Student: The target is the T9SS C-terminal target domain-containing protein from Chryseotalea sanaruensis, possibly just one domain of it: MTNARSLQITPDCDQFNVKVTVDQNNKVVLEVTGLKGKQLLHLVGNKGFAKQNISEEELNNLGKGSYVLIVIDQKGSENFCQKHVDFTIN

The starting binder is a nanobody, numbered sequentially along its chain: QVQLQESGGGLVQPGGSLRLSCAASGLTGDPLQSSWYRQAPGKERELVATTNKSGSRTQYADSVKGRFTISRDNAKNTVSLQMNSLKPEDTAVYYCNLIAGEDGELQFYWGQGTQVTVSS

Predicted starting complex, target first:
Amino acid sequence: MTNARSLQITPDCDQFNVKVTVDQNNKVVLEVTGLKGKQLLHLVGNKGFAKQNISEEELNNLGKGSYVLIVIDQKGSENFCQKHVDFTIN
Amino acid sequence: QVQLQESGGGLVQPGGSLRLSCAASGLTGDPLQSSWYRQAPGKERELVATTNKSGSRTQYADSVKGRFTISRDNAKNTVSLQMNSLKPEDTAVYYCNLIAGEDGELQFYWGQGTQVTVSS
């Protein structure tokens, strides 16, 4: 289990919560609550790897490594919430 | 296309100061959020400082509060990190991160990083 880090500079984001679980088969399970707008996913990995607008299928095809999932609730063009969740694929 | 260039890193003695800068090119509007992260060897990337578009909301990691200051110059499309009273544990690669609205979609931009080394 990994905990989302809060970026507290955007107002009205306390109800937006993210939990990522990686099971023994390296299946990544994303749980999102409090979503008010469009959900967007971005992934940052070791050594400069980055991919925008990934899918949950792509999360389950990752190679070994340490990653940060950035989960966004886009409520408007300049109004968004984000949470960062670290996880590892072994 | 958008590119970020960090500068200002280097070797400094404990107690010294450095100012990091992150210049963005190709960006069509002001960033919605500008941040500095750092990554020390063998550790996860951690948030150091972040600020919103107007600069009205700013947050710092507890380990750097009172020593580091994030600032933006929107006319020059730069974000800076003033680092004072540097300690050996501040040694890391520092990364600039910008969040911007491009063509109606949020985009995340990362620089390649600049090394800061604090040692005697």
């Amino acid at each position: 289990m990994t905990n989302a880090r809060s970026l507290q500079i955007t107002p009205d984001c306390d109800q937006f919560n993210v939990k990522v679980t990686v099971d023994q088969n390296n299946k990544v399970v994303l749980e999102v609550t409090g979503l008010k707008g469009k959900q967007l996913l971005h992934l940052v990995g070791n050594k400069g790897f980055a991919k925008q607008n990934i899918s949950e299928e792509e999360l389950n095809n990752l190679g070994k490594g340490s990653y940060v999932l950035i989960v966004i609730d886009q409520k408007g063009s300049e109004n968004f919430c984000q949470k960062h969740v670290d996880f590892t694929i072994n | 296309q958008v590119q970020l260039q960090e500068s200002g890193g280097g070797l400094v003695q404990p107690g010294g100061s450095l100012r990091l800068s992150c210049a963005a090119s190709g960006l069509t509007g002001d960033p919605l959020q500008s941040s500095w992260y750092r990554q020390a060897p063998g550790k996860e990337r951690e948030l150091v400082a972040t600020t919103n578009k107007s600069g009205s909301r700013t947050q710092y990691a507890d380990s750097v509060k009172g020593r580091f200051t994030i600032s933006r110059d929107n006319a020059k499309n730069t974000v800076s990190l003033q680092m004072n009273s540097l300690k050996p544990e501040d040694t890391a690669v520092y990364y600039c991160n910008l969040i911007a609205g491009e063509d109606g979609e949020l985009q995340f931009y990362w620089g390649q990083g600049t090394q800061v080394t604090v040692s005697s």

How does it sit?

Tutor: Every structure and outcome here is a computational estimate, and none has been measured. The binder's CDR3 lies against target strands bearing H42, I70, I72 and F80. CDR2 gathers around I9 in a target loop, CDR1 reaches the target's E78, F80 and Q82, and framework residues add contacts.

Student: The binder's R57, in CDR2, rests against target I9. Before I put R57K on the order sheet, is it predicted to hurt binding?

Tutor: No, it's essentially neutral. Lysine only grazes the target's I9 and P11 but keeps the positive charge, so arginine's closer contact seems to matter little. We keep R57.

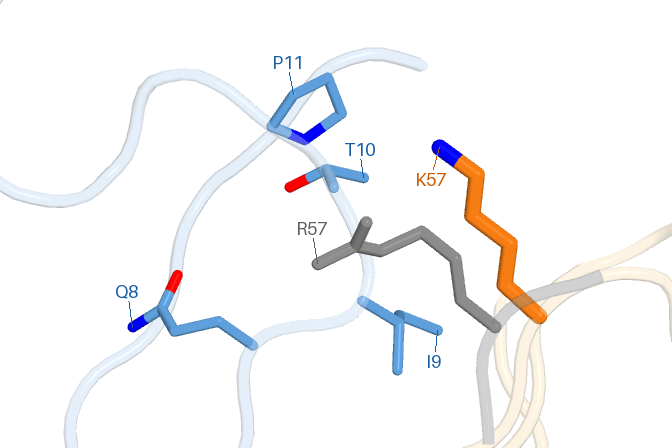
R57K beside target I9 and P11, with the old side chain gray, the new one orange and target residues blue. These views use one predicted model apiece and draw its polar contacts as dashes; the text follows the consensus of the predictions, so the two can differ.

Student: In CDR3, F108 touches target H42, I70 and I72, and its backbone hydrogen-bonds to target Q52. What verdict would you give F108L?

Tutor: Favourable; predicted binding goes up, making this the running best. Leucine retains H42, I70 and the backbone bond. Nearby, binder G104 gains a backbone hydrogen bond to target Q74, and binder E105 a salt bridge to target K38. A smaller hydrophobic side chain may let the loop settle better.

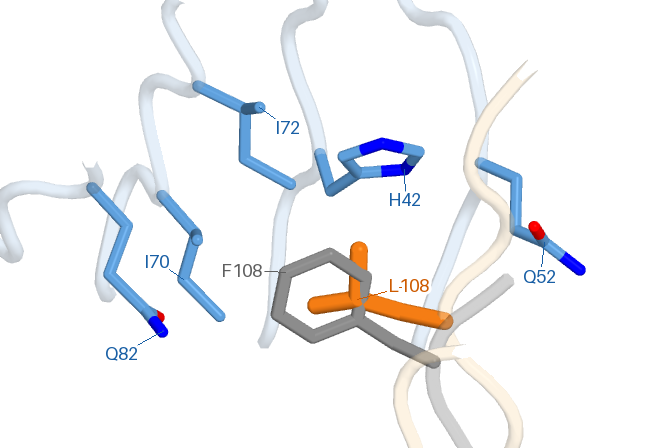
F108L with target H42, Q52, I70 and I72.

Student: Q33, in CDR1, contacts target I9 and hydrogen-bonds to target Q82. What's the likely effect of Q33R?

Tutor: A predicted loss in binding. Arginine still reaches I9 and bonds to the target's F80 backbone, but gives up Q82. Binder L106 also loses its backbone bond to target Q74, so the longer, charged side chain may disturb the wider fit.

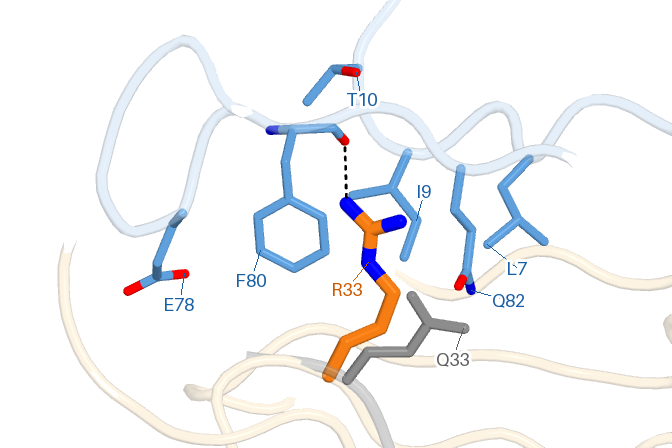
Q33R with target I9, F80 and Q82.

Student: G101, in CDR3, has no steady contact with the target. Claim: the G101F design and the running best bind about equally. True or false?

Tutor: True, as modelled. The ring reaches target S77, but that contact brings no clear benefit in this design, so glycine stays.

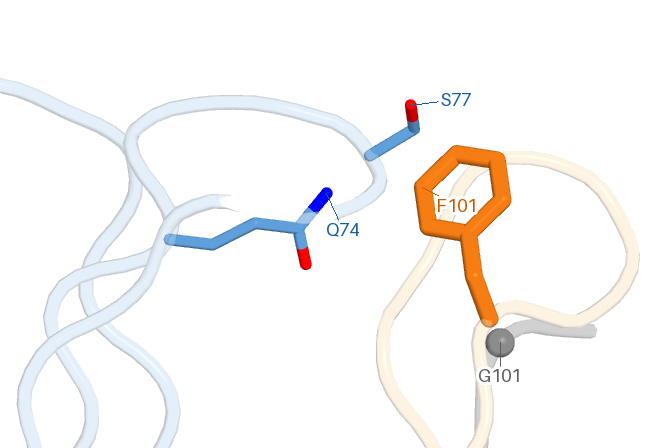
G101F near target Q74 and S77.

Student: Binder L108 lies against target H42 and I70, with its backbone bonded to target Q52. Identify the impact of L108G on binding strength.

Tutor: Predicted strength decreases. Glycine makes backbone hydrogen bonds to H42 and Q52, but has no side chain to cover I70. Lost hydrophobic packing and a floppier loop probably outweigh the extra bond.

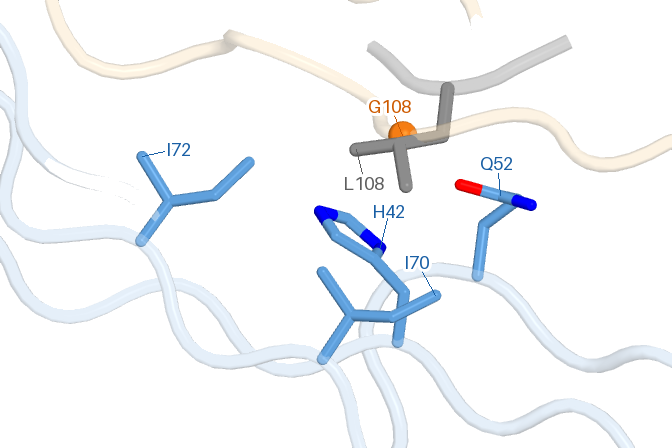
L108G with target H42, Q52 and I70.

Student: L106, also in CDR3, touches target Q74 and F80 and makes a backbone hydrogen bond to Q74. Would L106M hurt?

Tutor: Yes, predicted binding suffers. Methionine touches more of the target, adding L40 and I72, yet the backbone bond is missing, as is the salt bridge from binder K53 to target E78. Its longer, flexible chain may shift the binder's seating.

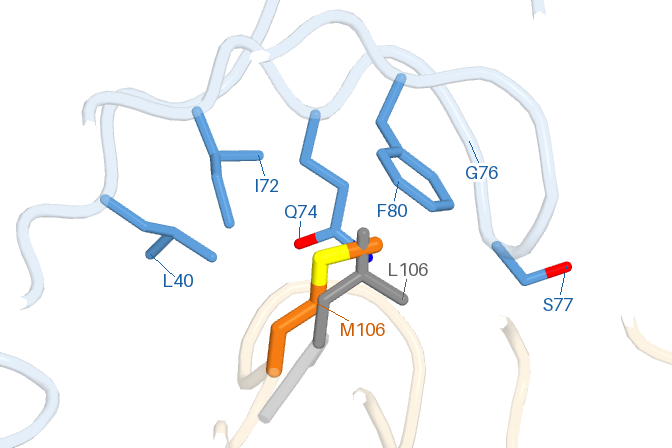
L106M with target L40, I72, Q74 and F80.

Student: Back to binder Q33, which leans on target I9 and bonds to target Q82. What's your verdict on Q33I?

Tutor: Strongly unfavourable; predicted binding drops sharply. No reliable placement emerges, so there are no new contacts to read. Isoleucine's side chain cannot hydrogen-bond to Q82, which may be part of the cost.

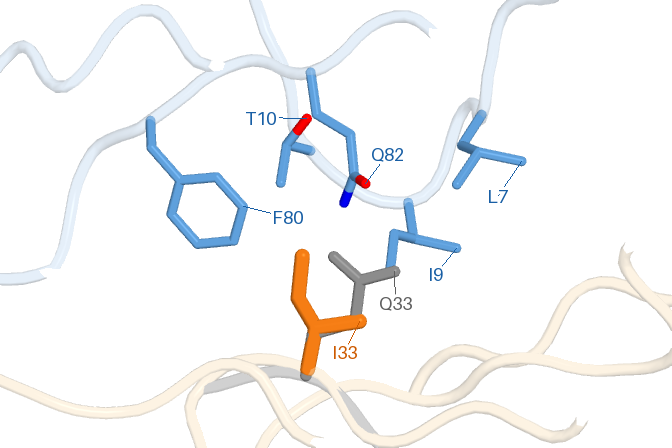
Q33I laid onto the earlier design's pose, near target I9, F80 and Q82.

Student: What's the likely effect of L106D, replacing the leucine that sits against target Q74 and F80?

Tutor: Likely a large loss, with no dependable model of the complex. Aspartate would presumably bury a negative charge beside the F80 ring, shedding its water without gaining a partner.

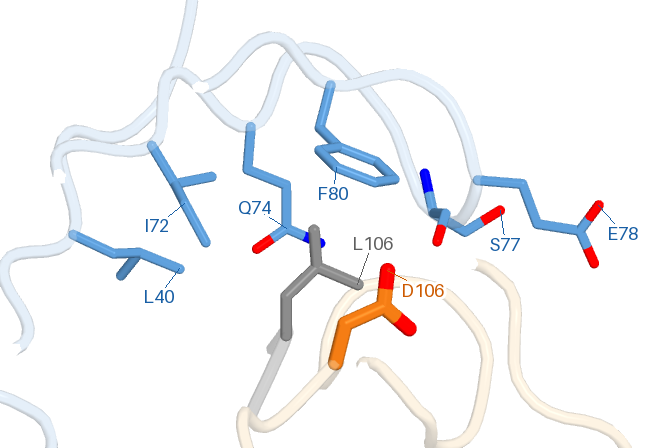
L106D laid onto the earlier design's pose, near target I72, Q74 and F80.

Student: Claim: L106R, replacing the same leucine beside target Q74 and F80, binds about as well as the running best. True or false?

Tutor: False; it is predicted to bind far worse, and its position on the target is uncertain. Both charges fare badly, which suggests this largely hydrophobic patch wants an uncharged partner.

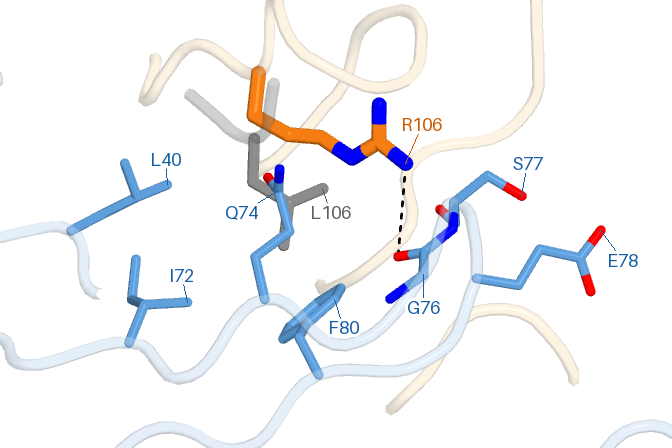
L106R with target L40, I72, Q74 and F80.

Student: Identify the impact of Q33F, again replacing the glutamine that contacts target I9 and Q82.

Tutor: Predicted binding strength falls steeply, and no trustworthy arrangement appears. Arginine, isoleucine and phenylalanine all trail glutamine, suggesting that its moderate size and its bond to Q82 matter.

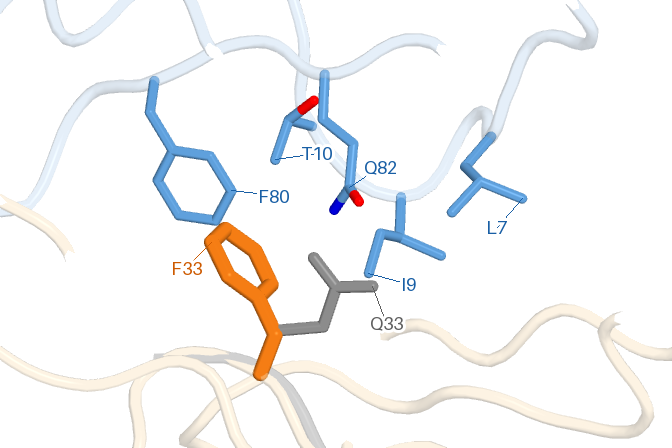
Q33F laid onto the earlier design's pose, near target I9, F80 and Q82.

Student: Next door in CDR1, L32 touches target E78 and F80. Before I order L32V, does it hurt?

Tutor: No, it's actually predicted to help, and it joins F108L in the running best. Valine keeps both contacts. Binder Q33 now also touches target F80, and framework E44 gains a salt bridge to target R5, though a few other contacts go. The shorter side chain may allow a better overall seating.

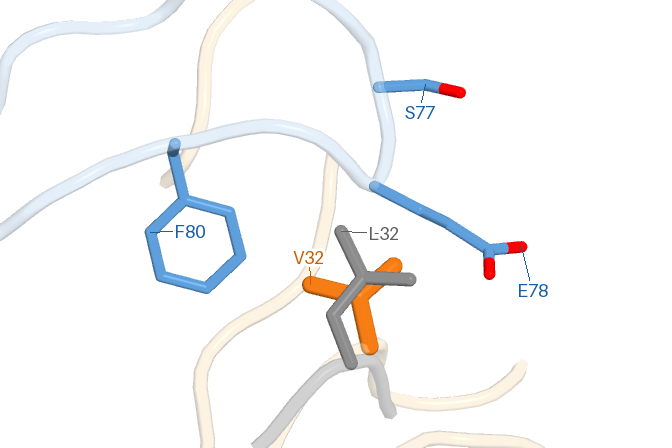
L32V with target E78 and F80.

Student: Binder L108 now meets target H42, I70 and I72, with its backbone still bonded to target Q52. What verdict would you give the reversal, L108F?

Tutor: Unfavourable; computed binding goes down. Phenylalanine has the same partners, so the contacts don't explain the difference. Still, leucine comes out ahead with either residue at binder position 32, perhaps through a better shape.

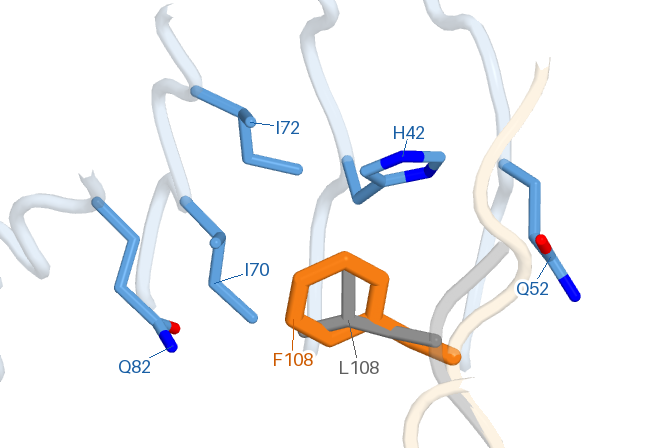
L108F with target H42, Q52, I70 and I72.

Student: What's the likely effect of L106I, given leucine's contacts with target Q74 and F80 and its backbone bond to Q74?

Tutor: No real change is predicted. Isoleucine preserves all of those and also touches target I72. A branched hydrophobic side chain of the same size seems to serve equally well, and we keep leucine.

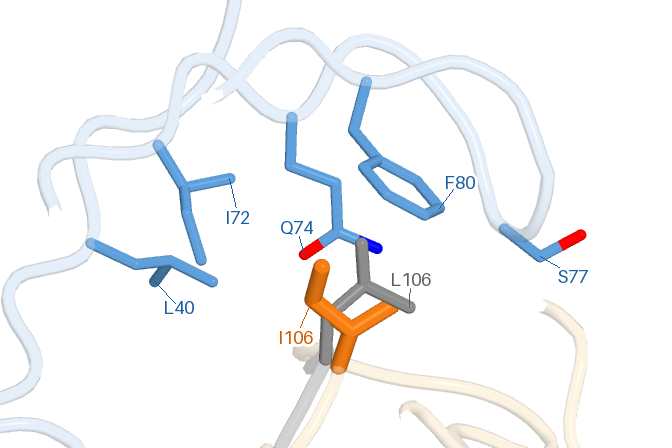
L106I with target I72, Q74 and F80.

Student: Claim: L106F, replacing that leucine against target Q74 and F80, matches the running best. True or false?

Tutor: False; expected binding is far weaker, with no credible docked structure. Hydrophobicity alone appears insufficient here, and the rigid ring is probably too bulky.

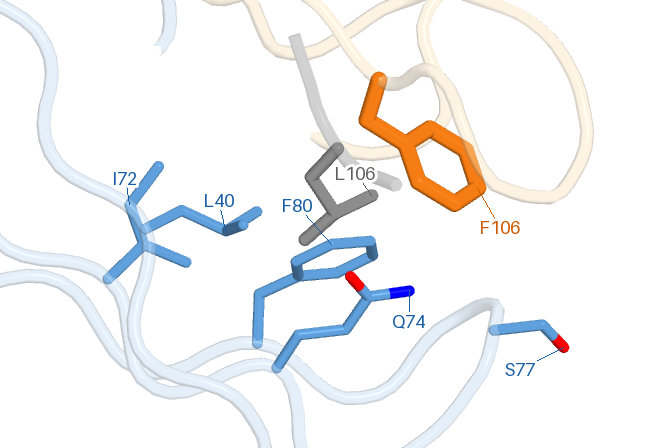
L106F with target L40, I72, Q74 and F80.

Student: Binder G101 still lacks a steady target contact. Identify the impact of G101F now that V32 is present.

Tutor: Predicted binding strength increases, and this becomes the running best. The ring again meets target S77, and binder E105 gains a hydrogen bond to target N53. This substitution was neutral alongside L32, so its value appears to depend on V32, perhaps through how the two loops sit together.

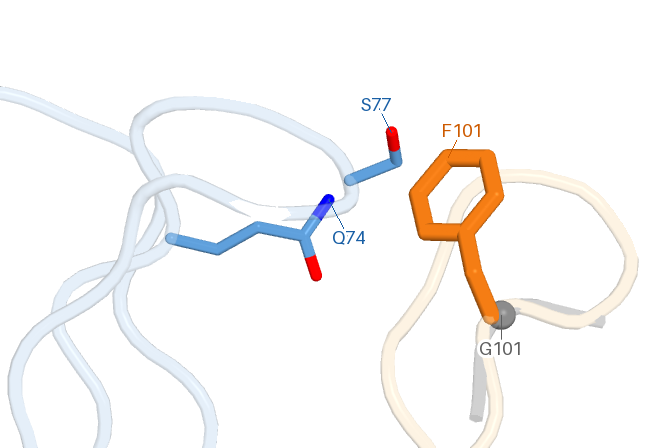
G101F near target Q74 and S77, in the design carrying V32.

Student: Binder F101 rests on target S77. Before I order F101I, does it hurt?

Tutor: Yes, modelled binding suffers, so phenylalanine stays. Isoleucine touches S77 too, leaving the contacts little help as an explanation. A broad, flat ring may simply cover that surface better.

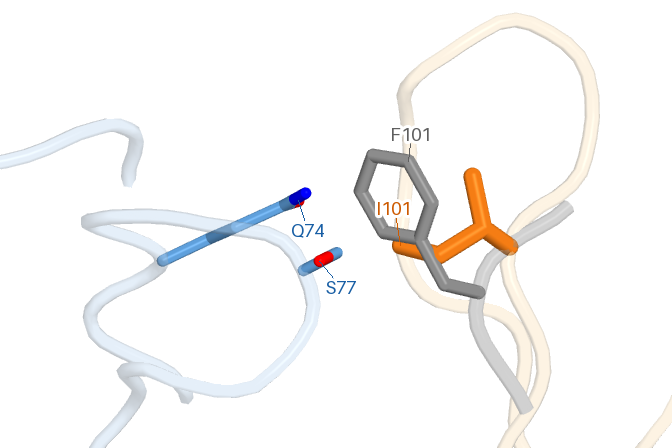
F101I near target Q74 and S77.

Student: Which design comes out best overall?

Tutor: The one carrying L32V, G101F and F108L: QVQLQESGGGLVQPGGSLRLSCAASGLTGDPVQSSWYRQAPGKERELVATTNKSGSRTQYADSVKGRFTISRDNAKNTVSLQMNSLKPEDTAVYYCNLIAFEDGELQLYWGQGTQVTVSS

It is predicted to bind far better than the start, though confidence in its interface is only moderate.

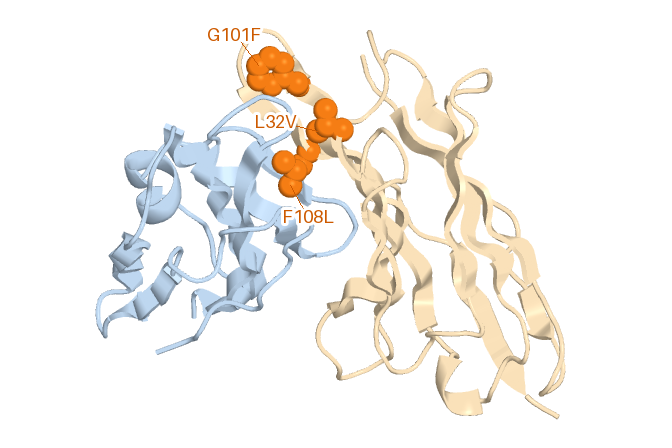
The final complex, with the target pale blue, the binder pale orange and the side chains that differ from the start as orange spheres.

Student: So what does this target want from a binder?

Tutor: The predictions favor well-sized hydrophobic side chains in CDR3. Binder position 108 prefers leucine over phenylalanine or glycine against target H42 and I70. Position 106 takes leucine or isoleucine against target I72, Q74 and F80. Both positions also make backbone hydrogen bonds worth preserving, to target Q52 and Q74 respectively.

In CDR1, they favor valine at 32 beside target F80, and glutamine at 33 bonding to target Q82. With V32 present, phenylalanine at 101 is preferred against target S77. CDR2 surrounds target I9, and its position 57 tolerates arginine or lysine.

Avoid charge, methionine or phenylalanine at 106, and arginine, isoleucine or phenylalanine at 33. The predictions favor a close fit in these places over simply adding bulk or contacts.